The starting design is a nanobody directed at a pentapeptide repeat-containing protein from Corynebacterium variabile.

Target sequence: MTIRTHHAGAPFVGLDLSGADFTTVDLRPFADTSDLPSGDRLIRADFTSTRLHKARFIGVRAPRAIFDQADLTDADCTGADFTQTYAPAAKFTRADLTDADFTGADLTGADFTDATVTGADFTDAYLAGATGLDRT

Starting nanobody: QVQLQESGGGLVQAGGSLRLSCAASGSTSGIDEMGWYRQAPGKQRELVAVIMRGSTDYADSVKGRFTISRDNAKNTVYLQMDSLRPEDTAVYYCNAARLSGGVLDYWGQGTQVTVSS

Backbone model:
């Protein structure tokens, strides 16, 4: 399945989006233009528990996106902006993370087994319990 | 089930400073992220500053002038606003987010900041 959109902040929780194409998509959180008396005022890209095998996140703008327990096995995330993402227990097994930016991300317990991390930036990332990065 | 109370807004001359506070109460143990947003009349609400586990980020327009900090013992987030400009005039909203187990955003009622030239 291929998704090509400029849509930001869509909830994808629990979906199977394997092979989806988010190349250069803008997934930054955005606020609804209405006044916000309720708790549903900020639209966030939420990939909690989403299956994203072989998905394309090339050059995606996904700062502060949610990848909690997301499965990006074999995904192409080259040049992705994952700054401050919330991604505990995310699987990046065999993902291409070349030049991806994880600055300030929560990667607690994330799995980077066999991922390509050349040029990836983990400055200030939270990596407690993360696996697969001790060989870099 | 999380309540946010902002304080510290007001009228200030350009070049001046204000410190905003936002105290969280209720079921606060699951809050992962806190931040400040602002909305000027006729504009979309925009991020000003955010803090997650000590990592901070800012809108480009406020970098170097605004500082976000968090007191975890008090469940309180602060925004120190220095070198204020008329374009900083807006209602400032505190945000808290629980990010695990389904995203929930909580918002304060807002506090007005007015910067006169």
């Amino acid at each position: 399945m291929t998704i090509r959109t400029h849509h930001a902040g869509a909830p994808f929780v629990g979906l199977d989006l394997s092979g989806a194409d988010f190349t250069t998509v803008d997934l930054r959180p955005f606020a609804d233009t209405s006044d916000l008396p309720s708790g549903d005022r900020l639209i966030r890209a939420d990939f909690t528990s989403t299956r994203l095998h072989k998905a394309r996140f090339i050059g995606v703008r996904a700062p502060r996106a949610i990848f909690d327990q997301a499965d990006l096995t074999d995904a192409d995330c080259t040049g992705a902006d994952f700054t401050q993402t919330y991604a505990p227990a995310a699987k990046f097994t065999r993902a291409d993370l070349t030049d991806a930016d994880f600055t300030g991300a929560d990667l607690t317990g994330a799995d980077f087994t066999d991922a390509t991390v050349t040029g990836a930036d983990f400055t200030d990332a939270y990596l407690a319990g993360a696996t697969g990065l001790d060989r870099t | 089930q999380v309540q946010l109370q902002e304080s510290g807004g007001g009228l200030v001359q350009a070049g001046g400073s204000l410190r905003l506070s936002c105290a969280a109460s209720g079921s606060t143990s699951g809050i992962d992220e806190m931040g400040w947003y602002r909305q000027a009349p006729g504009k979309q609400r925009e991020l000003v500053a955010v803090i997650m586990r000590g990592s901070t980020d800012y809108a480009d327009s406020v970098k170097g002038r605004f500082t976000i900090s968090r007191d975890n013992a008090k469940n309180t987030v602060y925004l120190q606003m220095d070198s204020l400009r008329p374009e900083d005039t807006a209602v400032y909203y505190c945000n808290a987010a629980r990010l695990s187990g389904g995203v929930l955003d909580y918002w304060g009622q807002g506090t007005q900041v007015t910067v006169s030239s």

All structures and changes in binding described here are predictions, not measurements. Numbering is sequential along each chain rather than by an antibody scheme. Every mutation is in the binder and is made on the incumbent, the best design so far.

The nanobody sits against the target's loops. Its Glu33 (CDR1) forms salt bridges with target Arg44 and Arg64, while CDR2 meets target Gln84, Asp106 and Tyr126. CDR3 covers target Leu42, Arg44, Ile66 and Tyr86, and framework residues Tyr37 and Gln44 extend the interface.

## Design 1

After p.Thr56Asn and p.Ser100Asp, predicted affinity is much lower. In the incumbent, Thr56 (CDR2) grazes target Gln84 and Ser100 (CDR3) rests against target Tyr86. The variant has no reliable pose. Its new carboxylate may be repelled by target Asp68, but either mutation could be responsible.

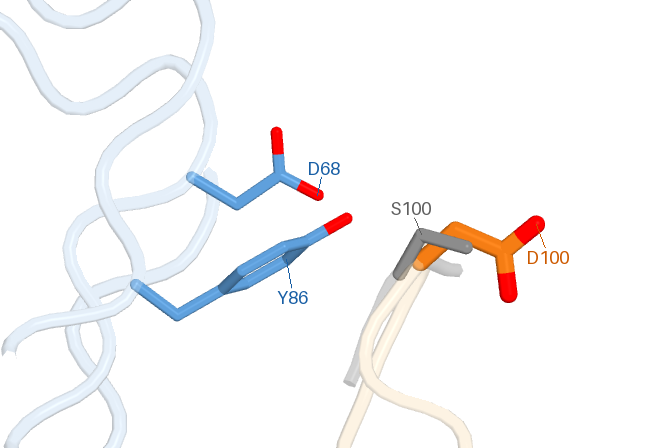
The p.Ser100Asp site near target Asp68 and Tyr86, with the old side chain gray, the new one orange and target residues blue. These views use one predicted model apiece and draw its polar contacts as dashes; the description keeps to bonds found in a majority of the models.

## Design 2

With p.Gly30Ser and p.Asp57Ser, predicted binding improves, and both are carried forward. Position 30 (CDR1) makes no lasting target contact as either residue, and position 57 (CDR2) only brushes target Gln84 before and after. The contacts do not explain the gain.

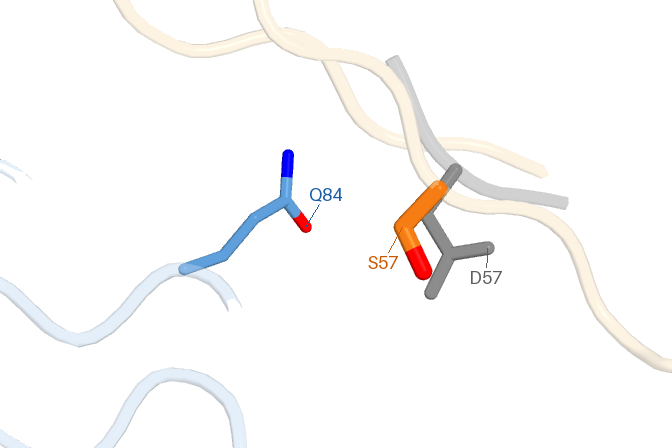
The p.Asp57Ser site beside target Gln84.

## Design 3

The binder is changed by p.Asp32Val and p.Arg53Asp. What follows is a severe predicted impairment, with no dependable pose. Asp32 (CDR1) lay against target Tyr86. Arg53 (CDR2) formed a salt bridge with target Asp106 and met target Tyr126 through packing and a backbone hydrogen bond. Reversing its charge would set acid against acid, a plausible cause, though the valine may contribute.

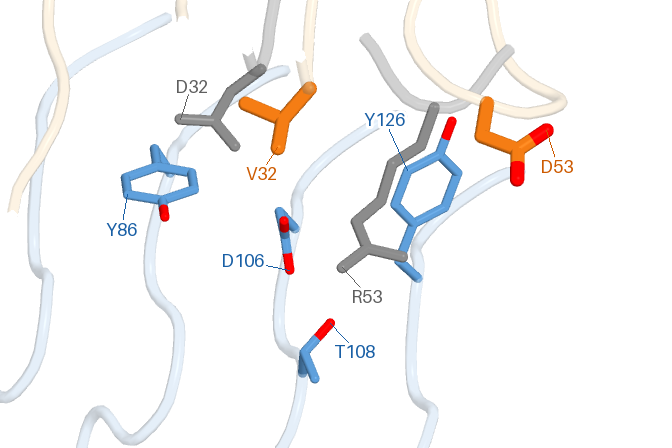
The p.Arg53Asp and p.Asp32Val sites with target Tyr86, Asp106, Thr108 and Tyr126.

## Design 4

The mutation p.Val50Trp greatly impairs predicted binding. Val50 (CDR2) fits against target Arg64, whereas the tryptophan variant cannot be placed with confidence. The site probably suits valine's compact, nonpolar shape and lacks room for an indole.

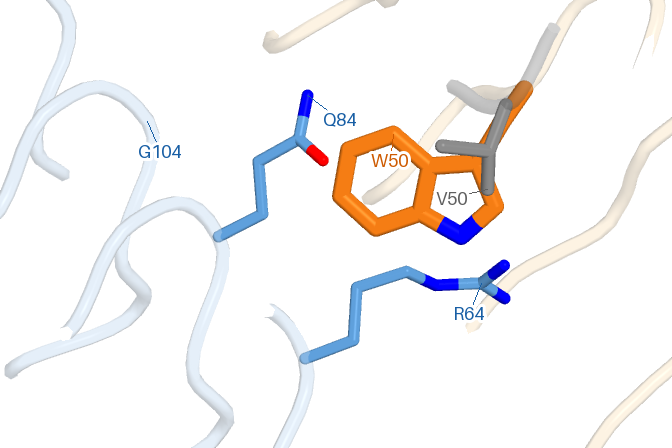
The p.Val50Trp site with target Arg64, Gln84 and Gly104.

## Design 5

After p.Asp32Asn, predicted affinity is higher, and this design becomes the incumbent. Asparagine rests against target Tyr86 as aspartate did, while the packing against target Arg44 passes from binder Val103 to Leu99. A neutral amide of similar size may cost less to shield from water than a carboxylate.

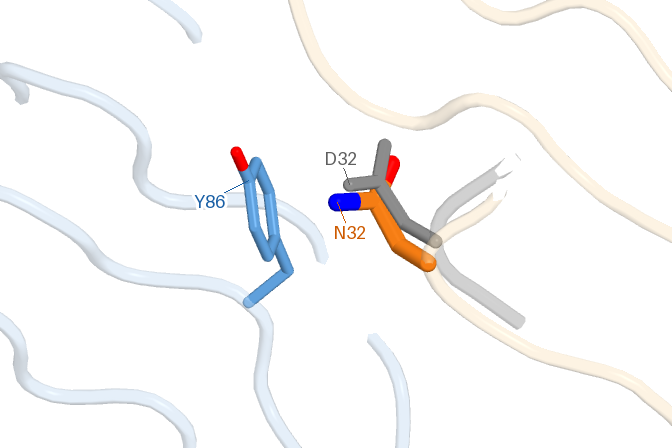
The p.Asp32Asn site beside target Tyr86.

## Design 6

With p.Glu33Phe, predicted binding suffers badly. The salt bridges to target Arg44 and Arg64 vanish, and the nanobody adopts a different pose, with Phe33 against target Pro11, Phe12 and Leu15. This suggests that the glutamate anchors the original orientation.

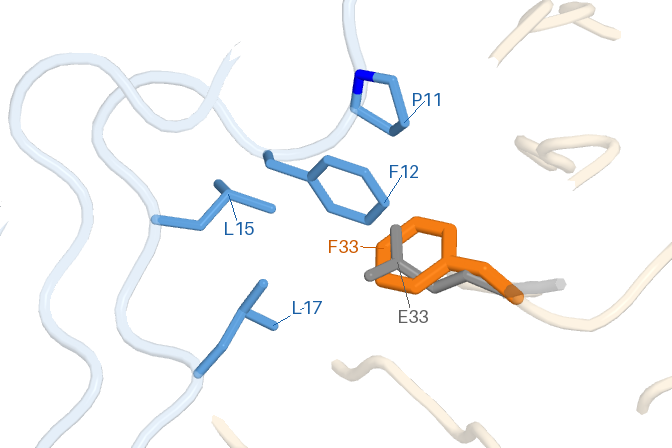
The p.Glu33Phe site near target Pro11, Phe12 and Leu15, with the old binder laid onto the new pose.

## Design 7

The binder is changed by p.Glu33His and p.Ser57Thr. A large loss of predicted binding follows, and no convincing pose emerges. Histidine cannot supply the negative charge that paired with target Arg44 and Arg64. Ser57, which hydrogen-bonds to target Gln84 in the incumbent, also gains a methyl group, whose separate effect is unknown.

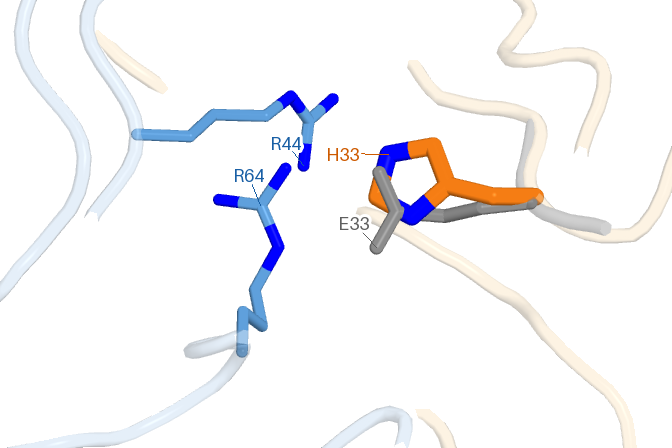
The p.Glu33His site with target Arg44 and Arg64, the variant laid onto the incumbent's pose.

## Design 8

Together, p.Ser55Arg and p.Thr56Ile sharply weaken predicted binding. Ser55 (CDR2) held target Gln84 through backbone and side-chain hydrogen bonds; arginine keeps only the packing against target Gly104. Position 56 still just grazes that glutamine. Binder Met52 also leaves target Ala105, and Val103 replaces Leu99 against target Arg44. The lost hydrogen bonds are the likeliest cause.

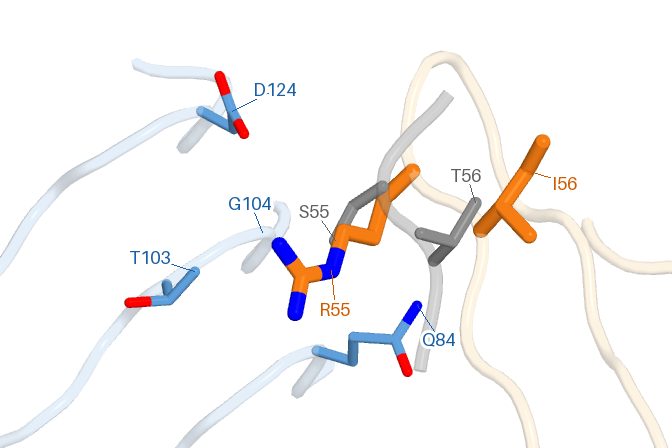
The p.Ser55Arg and p.Thr56Ile sites near target Gln84 and Gly104.

## Design 9

After p.Arg53Pro and p.Leu99Phe, predicted affinity is far lower and the pose is uncertain. Proline gives up the salt bridge to target Asp106 and constrains the backbone. Leu99 (CDR3) nestled among target Arg44, Ile66 and Tyr86, where a rigid ring may fit poorly. Either change could account for the loss.

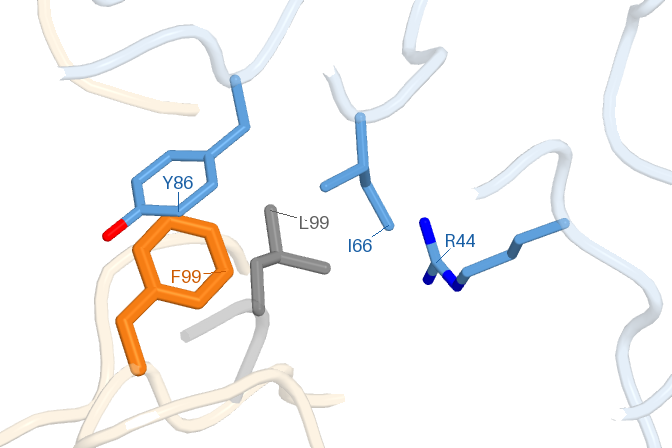
The p.Leu99Phe site with target Arg44, Ile66 and Tyr86, the variant laid onto the incumbent's pose.

## Design 10

With p.Met52Phe and p.Thr56Val, predicted binding improves, and both join the incumbent. Met52 (CDR2) touched target Gln84, Ala105 and Asp106; phenylalanine keeps these and also reaches target Thr85 and Tyr86. Position 56 remains peripheral, while binder Asn32 eases away from target Tyr86 and Ser55 from target Gly104. The ring's broader coverage plausibly explains the gain, although it is not tested alone.

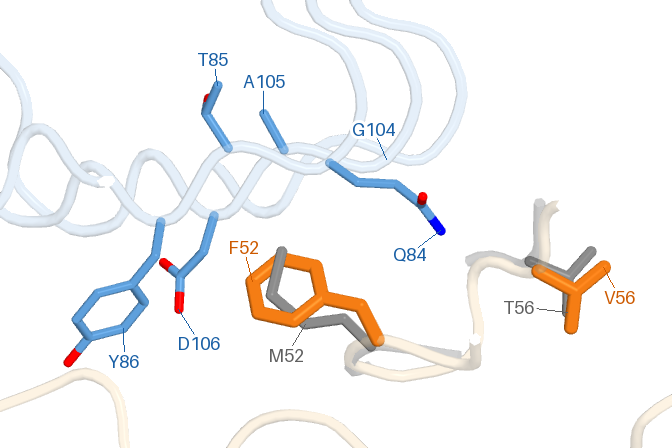
The p.Met52Phe and p.Thr56Val sites with target Gln84, Thr85, Tyr86, Ala105 and Asp106.

## Design 11

The binder is changed by p.Val50Gln and p.Phe52Ile. The predicted result is a steep decline, without a trustworthy pose. Glutamine puts a longer, polar group where valine met target Arg64, and isoleucine probably cannot span the patch that phenylalanine covered. Their effects cannot be separated.

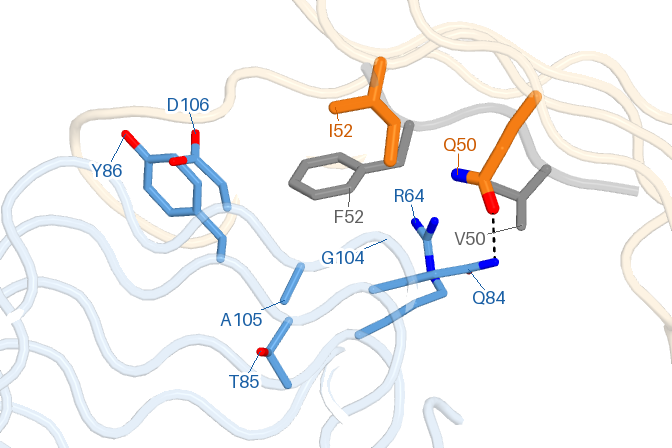
The p.Phe52Ile and p.Val50Gln sites with target Arg64, Gln84, Tyr86 and Asp106.

## Design 12

The mutation p.Gly54Arg leaves predicted binding about the same and is not kept. Gly54 (CDR2) skims target Tyr126, and arginine finds no lasting partner, presumably because it points into solvent.

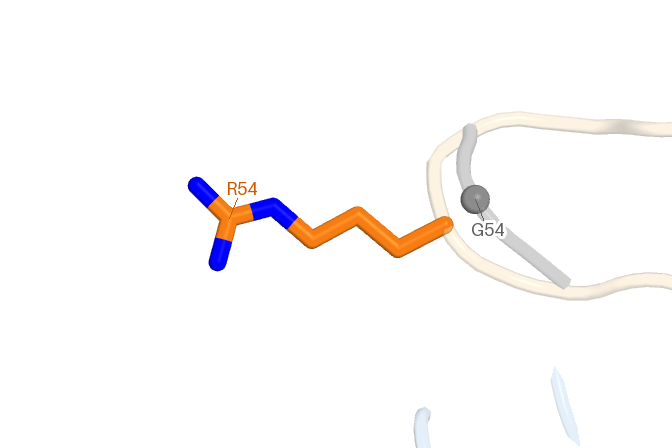
The p.Gly54Arg site, with no target residue close enough to draw.

## Design 13

After p.Asn95Tyr and p.Val103Trp, both in CDR3, predicted affinity is much lower. Asn95 hardly reached target Arg44; tyrosine hydrogen-bonds to it and packs against target Leu42. Trp103 adds target Arg44 and Tyr86 to valine's contact with Ile66. Binder Arg45 and Asp105 gain contacts too, but Phe52 loses target Thr85 and Ala105, and Gln44 loses target Thr33. The added bulk may shift the nanobody out of its best fit, so more contacts need not mean a better design.

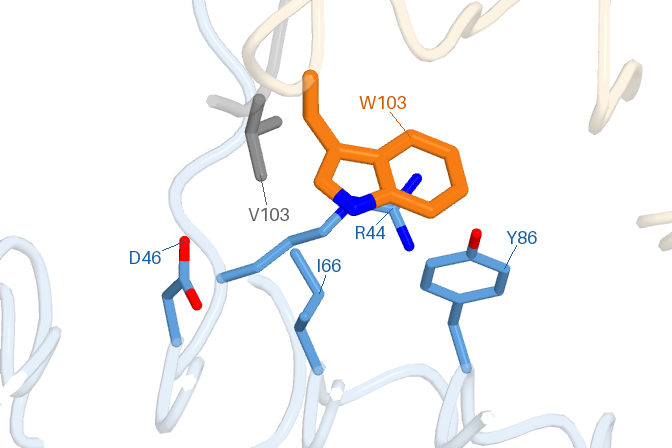
The p.Val103Trp site with target Arg44, Asp46, Ile66 and Tyr86.

## Design 14

With p.Glu33Gln and p.Ser57Lys, predicted binding suffers heavily and no reliable pose remains. Glutamine has glutamate's shape without the charge that attracts target Arg44 and Arg64. Lysine removes the hydroxyl at position 57, where serine bonded to target Gln84, so charge loss at 33 is not the only suspect.

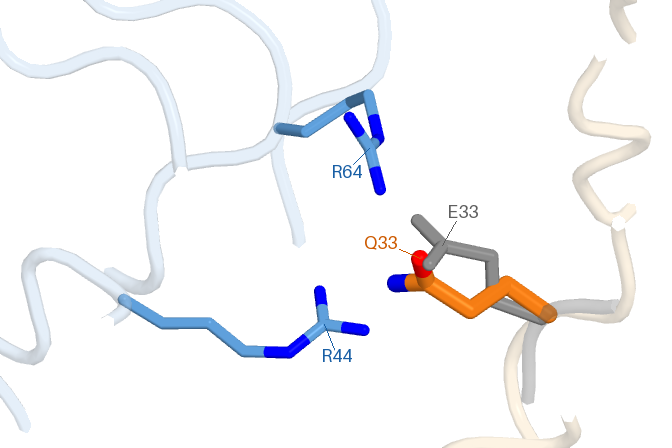
The p.Glu33Gln site with target Arg44 and Arg64, the variant laid onto the incumbent's pose.

## Design 15

The binder is changed by p.Asn32Trp. A major predicted impairment follows, and the pose is unresolved. Asn32 only brushes target Tyr86 in the incumbent, but light contact evidently need not mean spare room. Tryptophan may crowd the interface or distort CDR1.

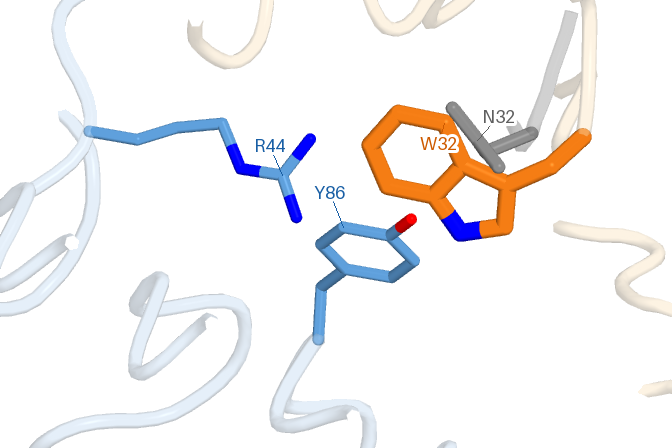
The p.Asn32Trp site with target Arg44 and Tyr86.

## Design 16

Together, p.Ser100Arg and p.Asp105Asn impair predicted binding. Arg100 keeps serine's packing against target Tyr86, adds a hydrogen bond to it and forms a salt bridge with target Asp68. Asn105 (CDR3) bonds to the backbone of target Leu42 but gives up aspartate's salt bridge to target Arg44. Binder Trp107 slips from target Asp40 to Gly39, which binder Arg45 no longer touches. These losses seem to outweigh the new interactions.

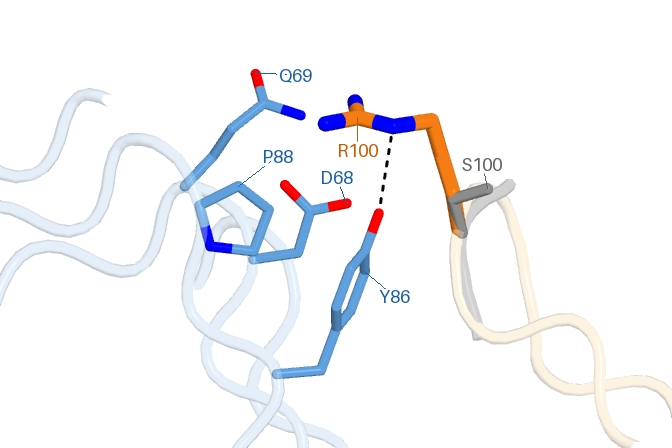
The p.Ser100Arg site with target Asp68, Gln69, Tyr86 and Pro88.

## Design 17

After p.Asn95Ser and p.Ser100Asn, predicted affinity is far lower, with no credible pose. Asn95 made only glancing contact with target Arg44, and Ser100 lay against target Tyr86. These modest contacts do not readily explain so large a drop; either residue might help shape CDR3.

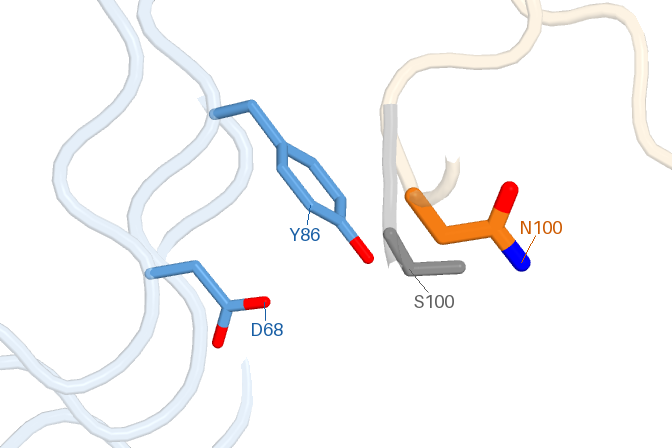
The p.Ser100Asn site near target Asp68 and Tyr86.

## Design 18

With p.Glu33Asp and p.Asn95Tyr, predicted binding suffers greatly and the pose is again uncertain. Aspartate keeps the charge but may be too short to bridge target Arg44 and Arg64. Tyr95 also featured in an earlier large loss, however, so reach is not established as the cause.

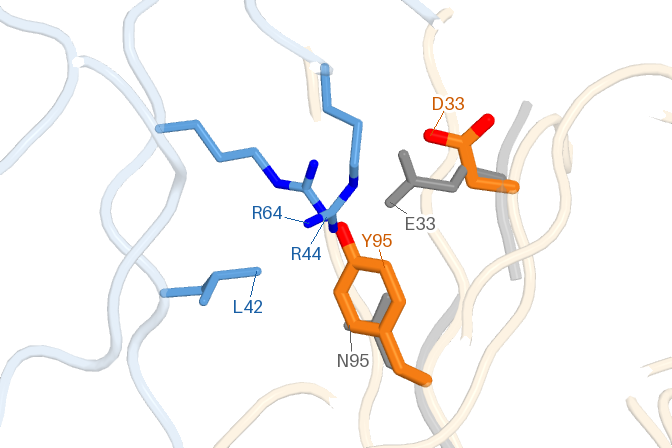
The p.Glu33Asp and p.Asn95Tyr sites with target Leu42, Arg44 and Arg64, the variant laid onto the incumbent's pose.

## What the target wants

The best design overall is Design 10, carrying p.Gly30Ser, p.Asp32Asn, p.Met52Phe, p.Thr56Val and p.Asp57Ser. It is predicted to bind far better than the starting nanobody, with a confidently modelled interface.

Final nanobody: QVQLQESGGGLVQAGGSLRLSCAASGSTSSINEMGWYRQAPGKQRELVAVIFRGSVSYADSVKGRFTISRDNAKNTVYLQMDSLRPEDTAVYYCNAARLSGGVLDYWGQGTQVTVSS

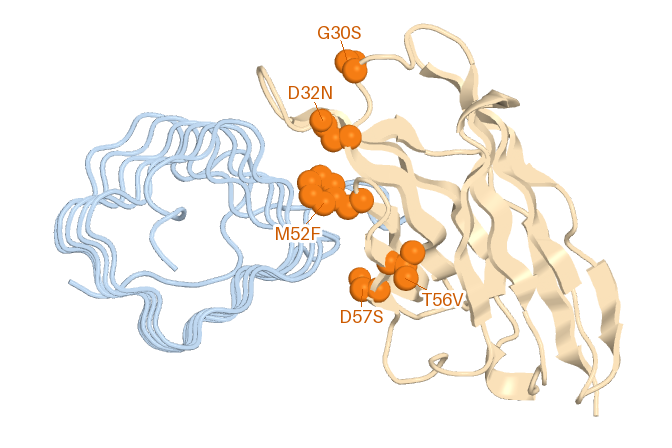
The whole final complex, with the target pale blue, the binder pale orange and side chains that differ from the start as orange spheres.

The predictions favor complementary charges: binder Glu33 between target Arg44 and Arg64, Asp105 against target Arg44, and Arg53 against target Asp106. Every design replacing one of these fares worse, though only position 33 is changed alone.

In CDR2, they favor compact Val50 against target Arg64, aromatic Phe52 across the target patch from Gln84 to Tyr86, and small hydroxyl side chains at 55 and 57 for target Gln84. Binder position 32 does best with a small, neutral amide. In CDR3, aliphatic Leu99 and Val103 cover target Ile66, with small Ser100 beside target Tyr86. Framework residues Tyr37, Gln44, Arg45 and Trp107 complete the interface but are never varied.

The predictions argue against tryptophan at binder positions 32 or 50, against enlarging 95 and 103 together, and against gaining new contacts at the expense of the established salt bridges and hydrogen bonds.